# Designing a nanobody against a helix-turn-helix regulator

Our target is a helix-turn-helix transcriptional regulator from the Terrabacteria group.

Target sequence: MTNSKQINIYNVIGKNIKKYRKEKGFTQRKLAETLLLSESFIAKLESDTYQTISIDTLEQIAIFLNVDITNFFDKSIVEEKKELVMS

Starting nanobody, numbered sequentially rather than by an antibody scheme: QVQLVESGGGLVQAGGSLRLSCAASGNVSNVLVVGWYRQTPGSQRELVATILNPSRSTAGNTNYVDSVKGRFTISGDNAKNTVYLQMSSLKPEDTAVYYCNLVQLDSETNKAEDYWGQGTQVTVSS

Structure prediction before any mutation:
Amino acid sequence: MTNSKQINIYNVIGKNIKKYRKEKGFTQRKLAETLLLSESFIAKLESDTYQTISIDTLEQIAIFLNVDITNFFDKSIVEEKKELVMS
Amino acid sequence: QVQLVESGGGLVQAGGSLRLSCAASGNVSNVLVVGWYRQTPGSQRELVATILNPSRSTAGNTNYVDSVKGRFTISGDNAKNTVYLQMSSLKPEDTAVYYCNLVQLDSETNKAEDYWGQGTQVTVSS
């Protein structure tokens, strides 16, 4: 009975955005500024809070980070964290 | 390793038009975004417009601050490594030094590199 419960797709999206943003060395502020979004919006999107995002905005993030938009839906980002977390 | 040169600024009457150019030279590759910023004395530099990843999809890849929507258009010419800002219906409030910003990925480190031009003056008289 592992991860059979509800998966919040916006948390999956946010965690993947965080992954790719950090890989390229961007701050949340730089990402927000570049897309004329608020830093608070990016912070909430990448956190465990519930924050929605439009497809148009998600596509802009994908274009900016130079990744395929489908990478933001990779659910393994949630599953992998359980393996690496200590008690 | 990237140099940016802005041009096209000048003095223009209100209601007029100018086209700014940002020419990039050097080791230009994997450009993530080019943006136009502007600054007046005593104020912080503000974003005016961006074009995201200009060598990729064109749909939905531009953004404008509300004060210039419908009046300014950002576009790119990848063959010339140049980005333009077409400014129309200019107002005295648009008077500022306009700066070009280019962000690209370093191919070896996969990290973002940020470059700025020297700026070009735009003055709009009433």

Nothing here is measured: every structure and every effect on binding is a prediction.

## Leucine 32 to isoleucine, lysine 111 to arginine

We begin in the nanobody's binding loops. Leu32, in CDR1, rests on the target's Phe26 and Phe64, while Lys111, in CDR3, hydrogen-bonds to the target's Glu23 backbone.

Computed binding goes down, so we keep the starting design. Ile32 reaches only Phe26, and Arg111 bonds to the target's Lys22 backbone instead. Either mutation could be responsible.

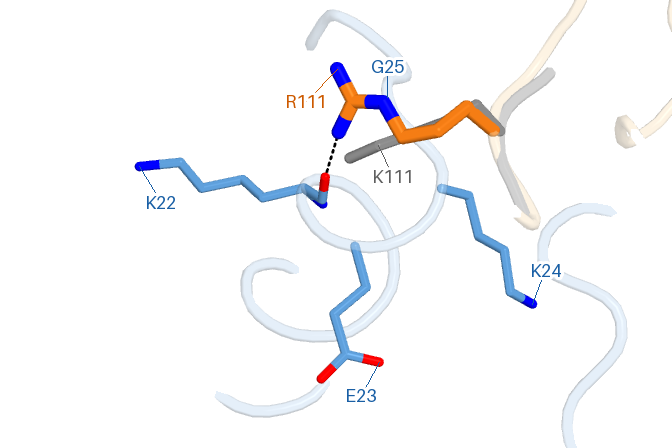
Lysine 111 to arginine near target Lys22 to Gly25, with the old side chain gray, the new orange and target residues blue. Here and below, any dashes link polar atoms that lie close in one sampled model; the text goes by what most predictions agree on, which may be fewer bonds.

## Leucine 52 to histidine, asparagine 110 to tyrosine

Now to CDR2, where Leu52 nestles among the target's Leu35, Gln60, Ile63 and Phe64. Asn110, in CDR3, only grazes the target's Glu23 and Lys24.

By the model, this design is far less likely to bind, and no reliable complex emerges. A polar ring may suit leucine's largely hydrophobic surroundings poorly.

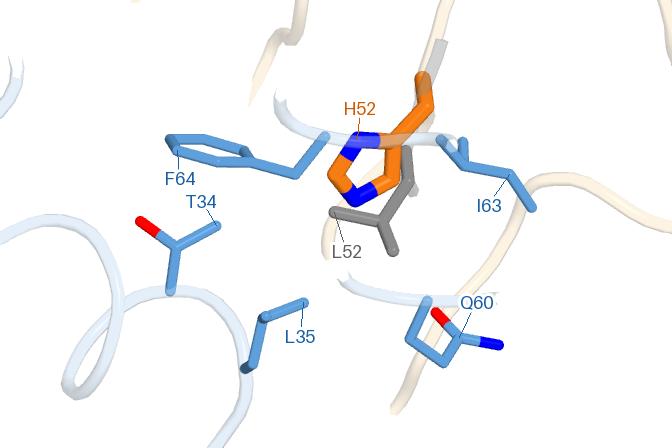
Leucine 52 to histidine, with target Leu35, Gln60, Ile63 and Phe64.

## Leucine 52 to phenylalanine, leucine 105 to methionine

Here Leu52 changes along with CDR3's Leu105, which leans on the target's Lys24.

The pair is predicted to be strongly deleterious, again without a dependable structure. Both replacements are hydrophobic, so that property alone seems insufficient.

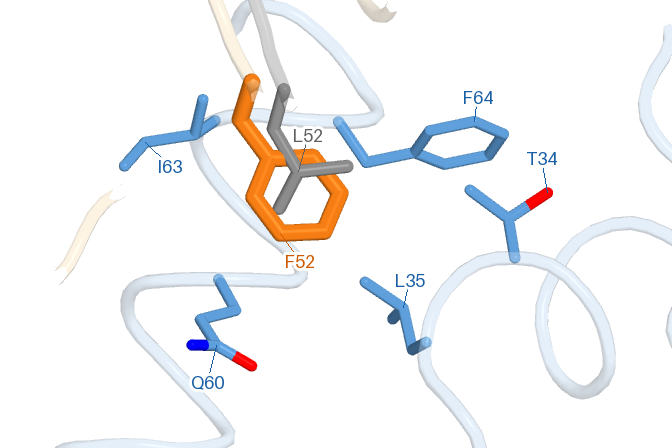
Leucine 52 to phenylalanine, with target Leu35, Gln60, Ile63 and Phe64.

## Threonine 58 to tyrosine, leucine 105 to proline

Thr58, in CDR2, has no lasting target contact, and Leu105 has its contact with the target's Lys24.

Computed binding goes up, and we carry both mutations forward. Tyr58 lies against the target's Ile63, which the nanobody's Arg56 releases. Pro105 loses Lys24, but the nanobody's Leu32 picks it up. The ring may cover Ile63 well, or proline may steady CDR3.

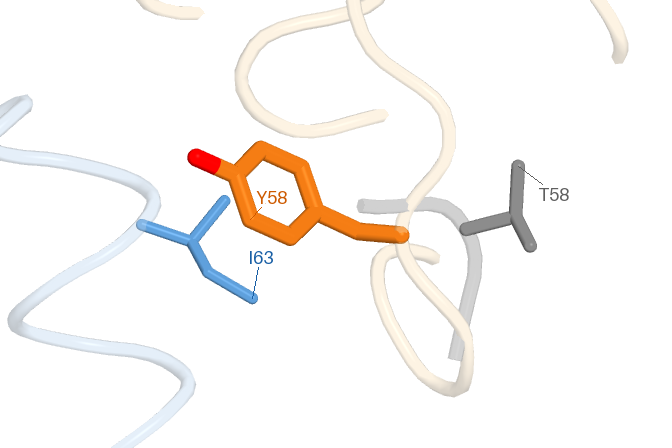
Threonine 58 to tyrosine, beside target Ile63.

## Leucine 32 to serine, leucine 52 to tyrosine, valine 103 to glutamate, lysine 111 to tyrosine

On the target, Leu32 now touches Lys24, Phe26 and Phe64, and Leu52 touches Leu35, Gln60 and Phe64. In CDR3, Val103 meets the target's Phe26, and Lys111 bonds to the target's Lys22 backbone.

These mutations are expected to reduce affinity sharply, and the model cannot place the nanobody reliably. Making three hydrophobic contacts more polar at once is a plausible cause.

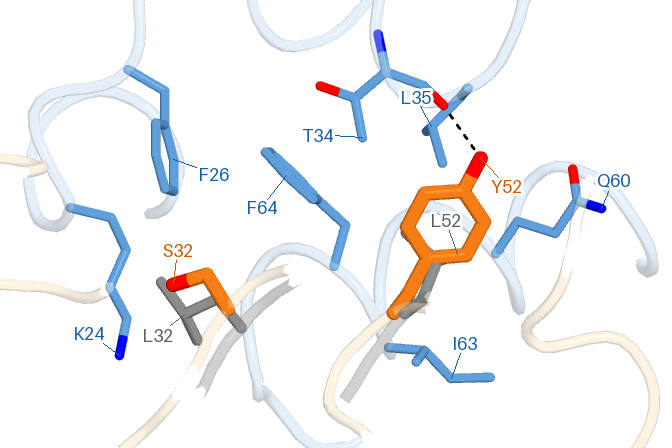
Leucine 52 to tyrosine and leucine 32 to serine, with target Phe26, Leu35 and Phe64.

## Leucine 32 to isoleucine

Let's take this mutation alone, starting from leucine's contacts with the target's Lys24, Phe26 and Phe64.

Computed binding falls steeply. Ile32 keeps both phenylalanines but loses Lys24, and the nanobody's Asn53 loses its hydrogen bond to the target's Asn66. Isoleucine branches right beside the backbone, which may sit awkwardly in this loop.

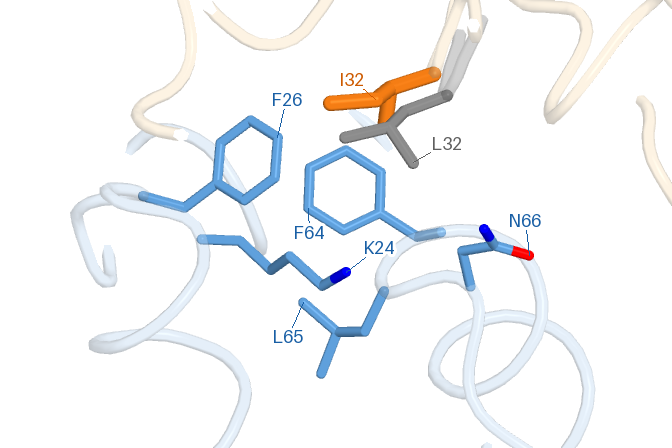
Leucine 32 to isoleucine, with target Lys24, Phe26 and Phe64.

## Valine 28 to isoleucine, tyrosine 58 to threonine, glutamate 108 to serine, alanine 112 to glutamine

Val28 in CDR1 and Glu108 in CDR3 make no stable contact. Tyr58 covers the target's Ile63, while CDR3's Ala112 touches the target's Phe26 and bonds to its Lys24, backbone to backbone.

The design is much less likely to bind, by the model. Thr58 still reaches Ile63, but Gln112 loses the backbone bond, and the nanobody's Leu32 slips off Lys24 and Phe64. Perhaps glutamine is too long for this spot.

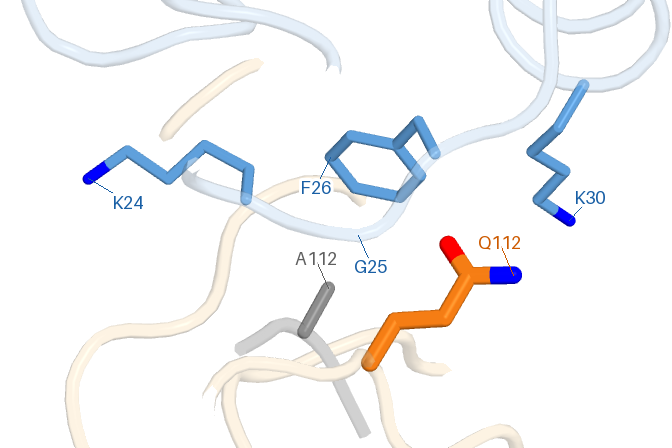
Alanine 112 to glutamine, with target Lys24, Gly25 and Phe26.

## Leucine 32 to asparagine

We return to Leu32, against the target's Lys24, Phe26 and Phe64, and give it a polar side chain of similar size.

This is predicted to be beneficial, making it the best design so far. Asn32 keeps both phenylalanines and adds a hydrogen bond to the Phe64 backbone, which probably helps. Notice that it loses Lys24 too, so that loss alone cannot explain isoleucine's result.

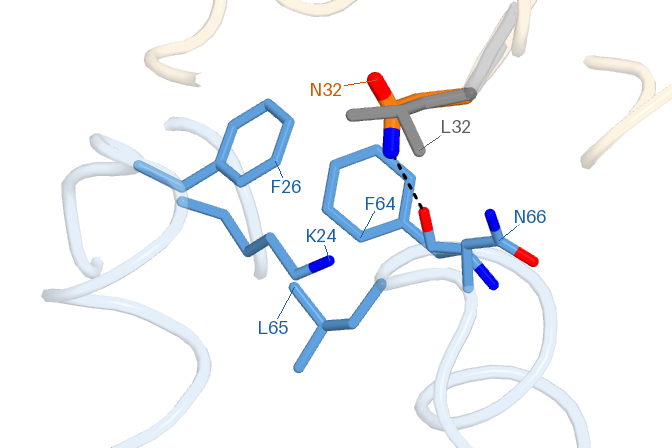
Leucine 32 to asparagine, with target Lys24, Phe26 and Phe64.

## Asparagine 32 to phenylalanine, threonine 50 to asparagine, aspartate 106 to serine, alanine 112 to proline

Asn32 holds the target's two phenylalanines, and CDR2's Thr50 bonds to the target's Thr34 backbone. In CDR3, Asp106 has no regular partner, while Ala112 engages the target's Lys24 and Phe26.

The combination is expected to enhance affinity, and all four mutations stay. Phe32 spans Lys24, Phe26 and Phe64, and Pro112 lies along target residues Lys24, Gly25 and Phe26. Asn50 preserves the Thr34 bond, and Ser106 remains free. Broader packing may outweigh the hydrogen bonds lost at nanobody positions 32, 111 and 112, though no single mutation can take the credit.

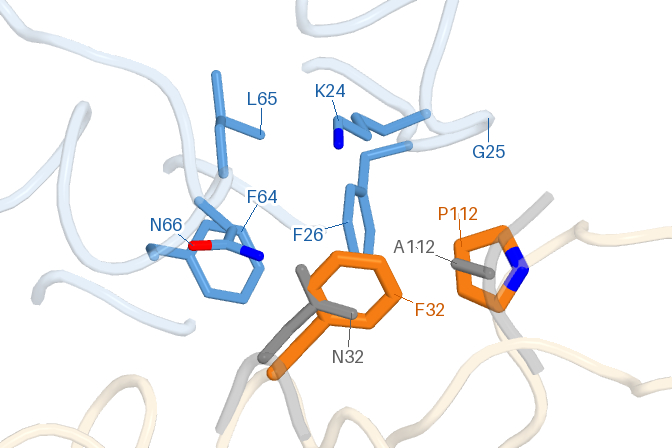
Asparagine 32 to phenylalanine and alanine 112 to proline, with target Lys24, Gly25, Phe26 and Phe64.

## Tyrosine 58 to lysine

Next, the ring lying on the target's Ile63 gives way to a flexible, charged chain.

The mutation is predicted to be neutral, and tyrosine stays. Lys58 also touches Ile63, presumably through its hydrocarbon stem.

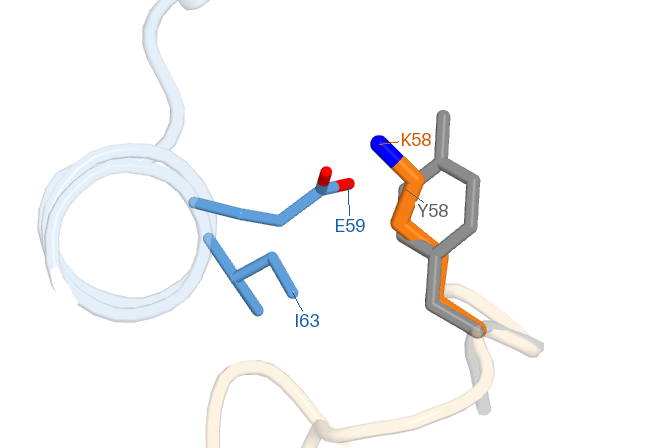
Tyrosine 58 to lysine, with target Glu59 and Ile63.

## Phenylalanine 32 to leucine, leucine 52 to asparagine, asparagine 101 to threonine, aspartate 114 to glutamate

Phe32 and Leu52 both press on the target's Phe64 and nearby residues. In CDR3, Asn101 brushes the target's Lys30, with which Asp114 forms a salt bridge.

Computed binding drops heavily. Glu114 keeps the bridge and Thr101 makes no lasting contact. On the target, Leu32 retains only Phe26 and Asn52 only Phe64, so thinner hydrophobic packing is a likely explanation.

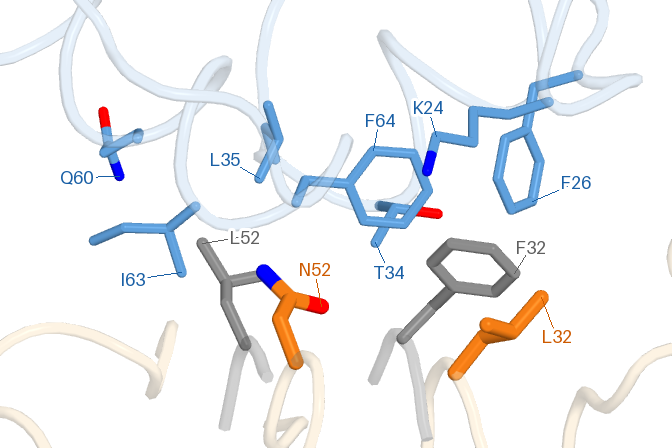
Leucine 52 to asparagine and phenylalanine 32 to leucine, with target Phe26, Leu35, Gln60 and Phe64.

## Tyrosine 58 to isoleucine

What about a branched hydrocarbon where tyrosine meets the target's Ile63?

By the model, this design is about as likely to bind, so we keep tyrosine. Ile58 maintains the contact, suggesting that several kinds of side chain can serve here.

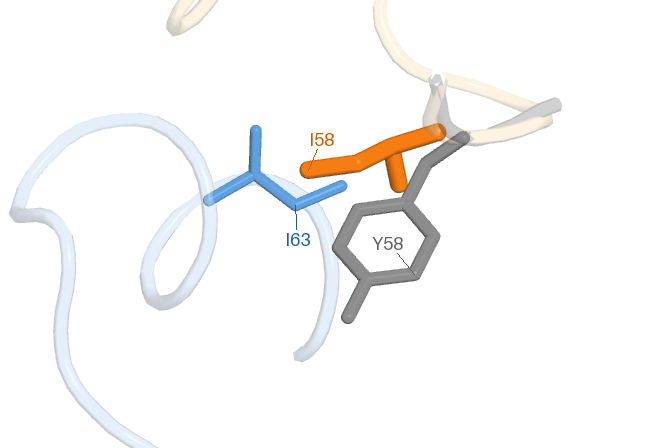
Tyrosine 58 to isoleucine, beside target Ile63.

## Arginine 56 to isoleucine, asparagine 101 to tryptophan

Arg56, in CDR2, just skims the target's Asn66, as Asn101 does the target's Lys30.

Computed binding holds roughly level, and neither mutation is kept. Ile56 still only skims Asn66, and even bulky Trp101 merely brushes the target's Lys30 and Thr34. Both positions appear peripheral.

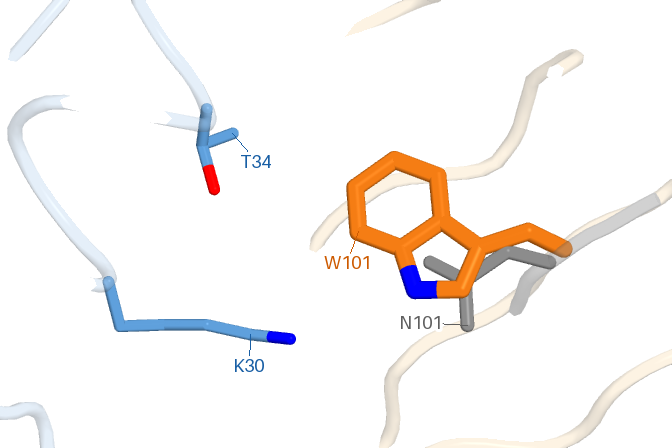
Asparagine 101 to tryptophan, with target Lys30 and Thr34.

## Phenylalanine 32 to tryptophan

Now we enlarge the ring that spans the target's Lys24, Phe26 and Phe64.

This is expected to reduce affinity. Trp32 keeps Lys24 and Phe26 but loses Phe64. The double ring may be too bulky to settle against both phenylalanines.

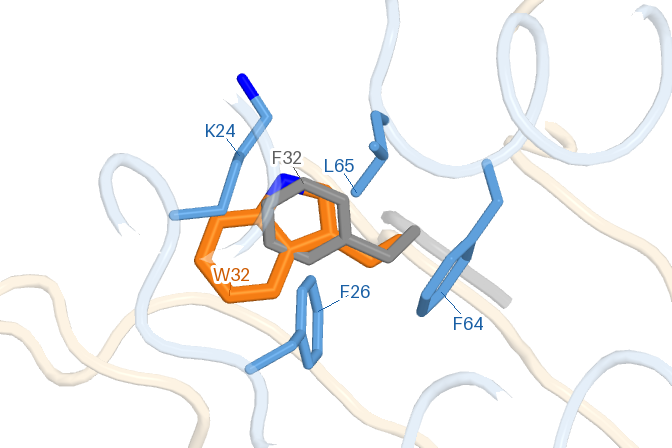
Phenylalanine 32 to tryptophan, with target Lys24, Phe26 and Phe64.

## Leucine 52 to valine

Here the side chain reaching the target's Leu35, Gln60 and Phe64 becomes one carbon shorter.

The model finds binding less likely. Val52 touches the target's Ile63 and Phe64 but misses Leu35 and Gln60, and the nanobody's Gly60 loses its backbone bond to Gln60. Valine probably lacks the reach to fill this site.

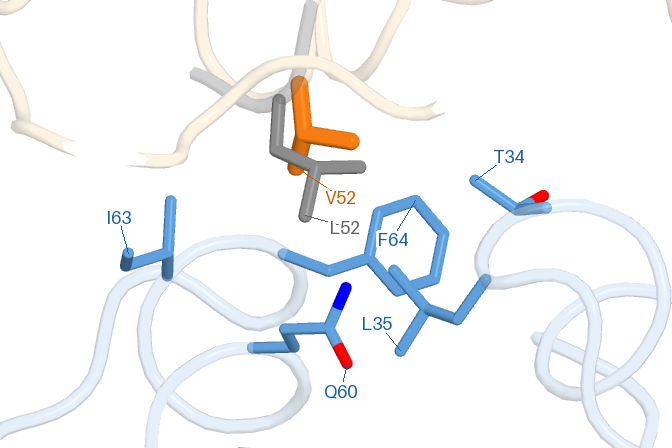
Leucine 52 to valine, with target Leu35, Gln60, Ile63 and Phe64.

## Phenylalanine 32 to tyrosine, arginine 56 to lysine, proline 112 to alanine, aspartate 114 to isoleucine

Phe32 and Pro112 share the target's Lys24 and Phe26. Arg56 grazes the target's Asn66, and Asp114 pairs with the target's Lys30.

Together the mutations are predicted to be neutral, so the best design so far stands. Tyr32 keeps phenylalanine's contacts and adds the target's Leu65 and Asn66, while Ala112 restores the backbone bond to Lys24. Lys56 stays marginal, and Ile114 gives up the salt bridge. Either that bridge matters little or the gains offset it.

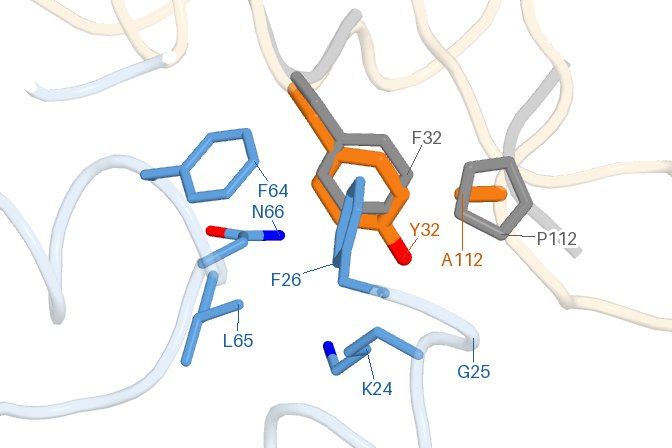
Phenylalanine 32 to tyrosine and proline 112 to alanine, with target Lys24, Phe26, Phe64, Leu65 and Asn66.

## Phenylalanine 32 to leucine, leucine 52 to phenylalanine, tyrosine 58 to proline, asparagine 110 to arginine

Phe32 and Leu52, both on the target's Phe64, trade side chains. Tyr58 rests on the target's Ile63, and Asn110 lightly touches the target's Lys24.

We see a large fall in computed binding. Phe52 keeps leucine's contacts and adds Ile63, but Leu32 holds only the target's Phe26. Pro58 nearly leaves Ile63, Arg110 has no steady partner, and the nanobody's Asn53 and Asn61 stop packing on Ile63. A reshaped CDR2 may be part of the cost.

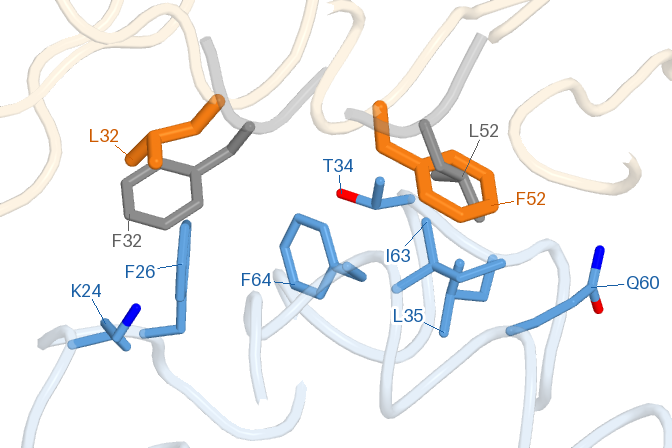
Leucine 52 to phenylalanine and phenylalanine 32 to leucine, with target Phe26, Leu35, Ile63 and Phe64.

## Asparagine 50 to glutamate, leucine 52 to glutamine

Within CDR2, Asn50 bonds to the target's Thr34 backbone, and Leu52 sits against the target's Leu35, Gln60 and Phe64.

This pair is expected to reduce affinity greatly, and no trustworthy complex results. Glutamate normally cannot donate a side-chain hydrogen bond, and glutamine brings polarity to a hydrophobic patch. Either could hurt.

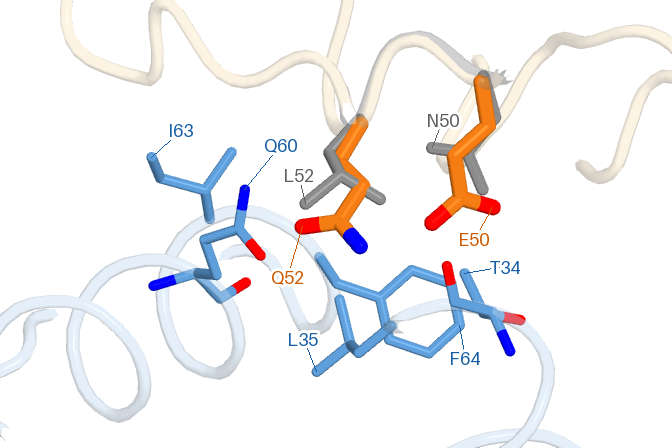
Leucine 52 to glutamine and asparagine 50 to glutamate, laid onto the earlier design's pose, with target Thr34, Leu35 and Phe64.

## Phenylalanine 32 to leucine, valine 33 to tyrosine, asparagine 50 to threonine, proline 112 to glutamine

Phe32 and Pro112 cover the target around Phe26. CDR1's Val33 touches the target's Thr34 and Phe64, and Asn50 bonds to the Thr34 backbone.

The set is predicted to be highly deleterious. Tyr33 keeps valine's partners, but Leu32 abandons both phenylalanines for the target's Asn66. Thr50 loses the hydrogen bond, and Gln112 retains only Phe26. These losses probably add up.

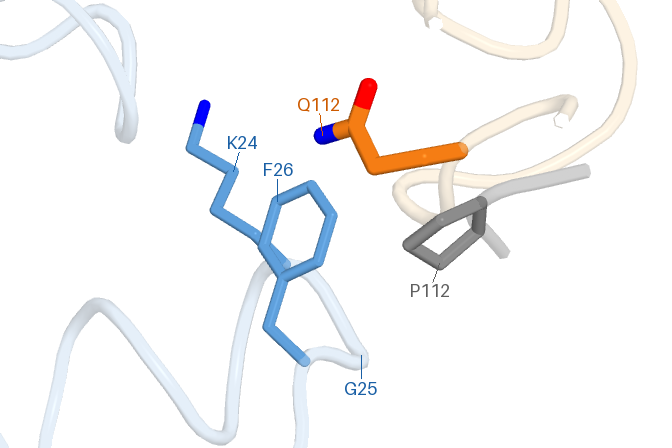
Proline 112 to glutamine, with target Lys24, Gly25 and Phe26.

## What this target wants from a binder

The best design overall carries Phe32, Asn50, Tyr58, Pro105, Ser106 and Pro112. By the model, it is far more likely to bind than the starting nanobody, and its interface is confidently predicted.

Final sequence: QVQLVESGGGLVQAGGSLRLSCAASGNVSNVFVVGWYRQTPGSQRELVANILNPSRSYAGNTNYVDSVKGRFTISGDNAKNTVYLQMSSLKPEDTAVYYCNLVQPSSETNKPEDYWGQGTQVTVSS

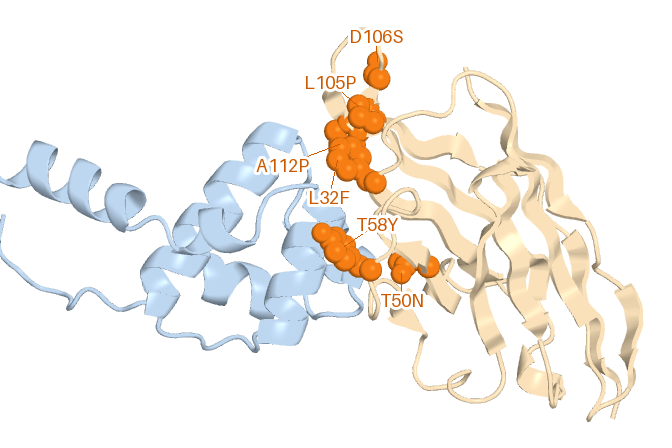
The final complex, target pale blue and nanobody pale orange, with side chains that differ from the start as orange spheres.

The predictions favor covering the target's Phe26 and Phe64. At nanobody position 32, phenylalanine does this, tyrosine looks compatible, and asparagine offers a hydrogen-bonding alternative; isoleucine and tryptophan are disfavored. The nanobody's Val33 and Val103 add hydrophobic cover.

At position 52 they favor leucine, against the target's Leu35, Gln60 and Phe64. Every design replacing it fares worse, though only valine is tested alone. At position 112 they favor compact proline or alanine beside the target's Lys24 and Phe26, and both designs with glutamine do poorly.

Around this core, the favored design hydrogen-bonds through Asn50 to the target's Thr34, through Asn53 to its Ile63 and Asn66, and through framework residues to its Gln60. Position 58 accepts tyrosine, lysine or isoleucine against Ile63. Positions 56 and 101 look tolerant, and the salt bridge from position 114 may be dispensable. Above all, the predictions favor avoiding changes that shorten or add polarity to Leu52, or that pull position 32 off the target's two phenylalanines.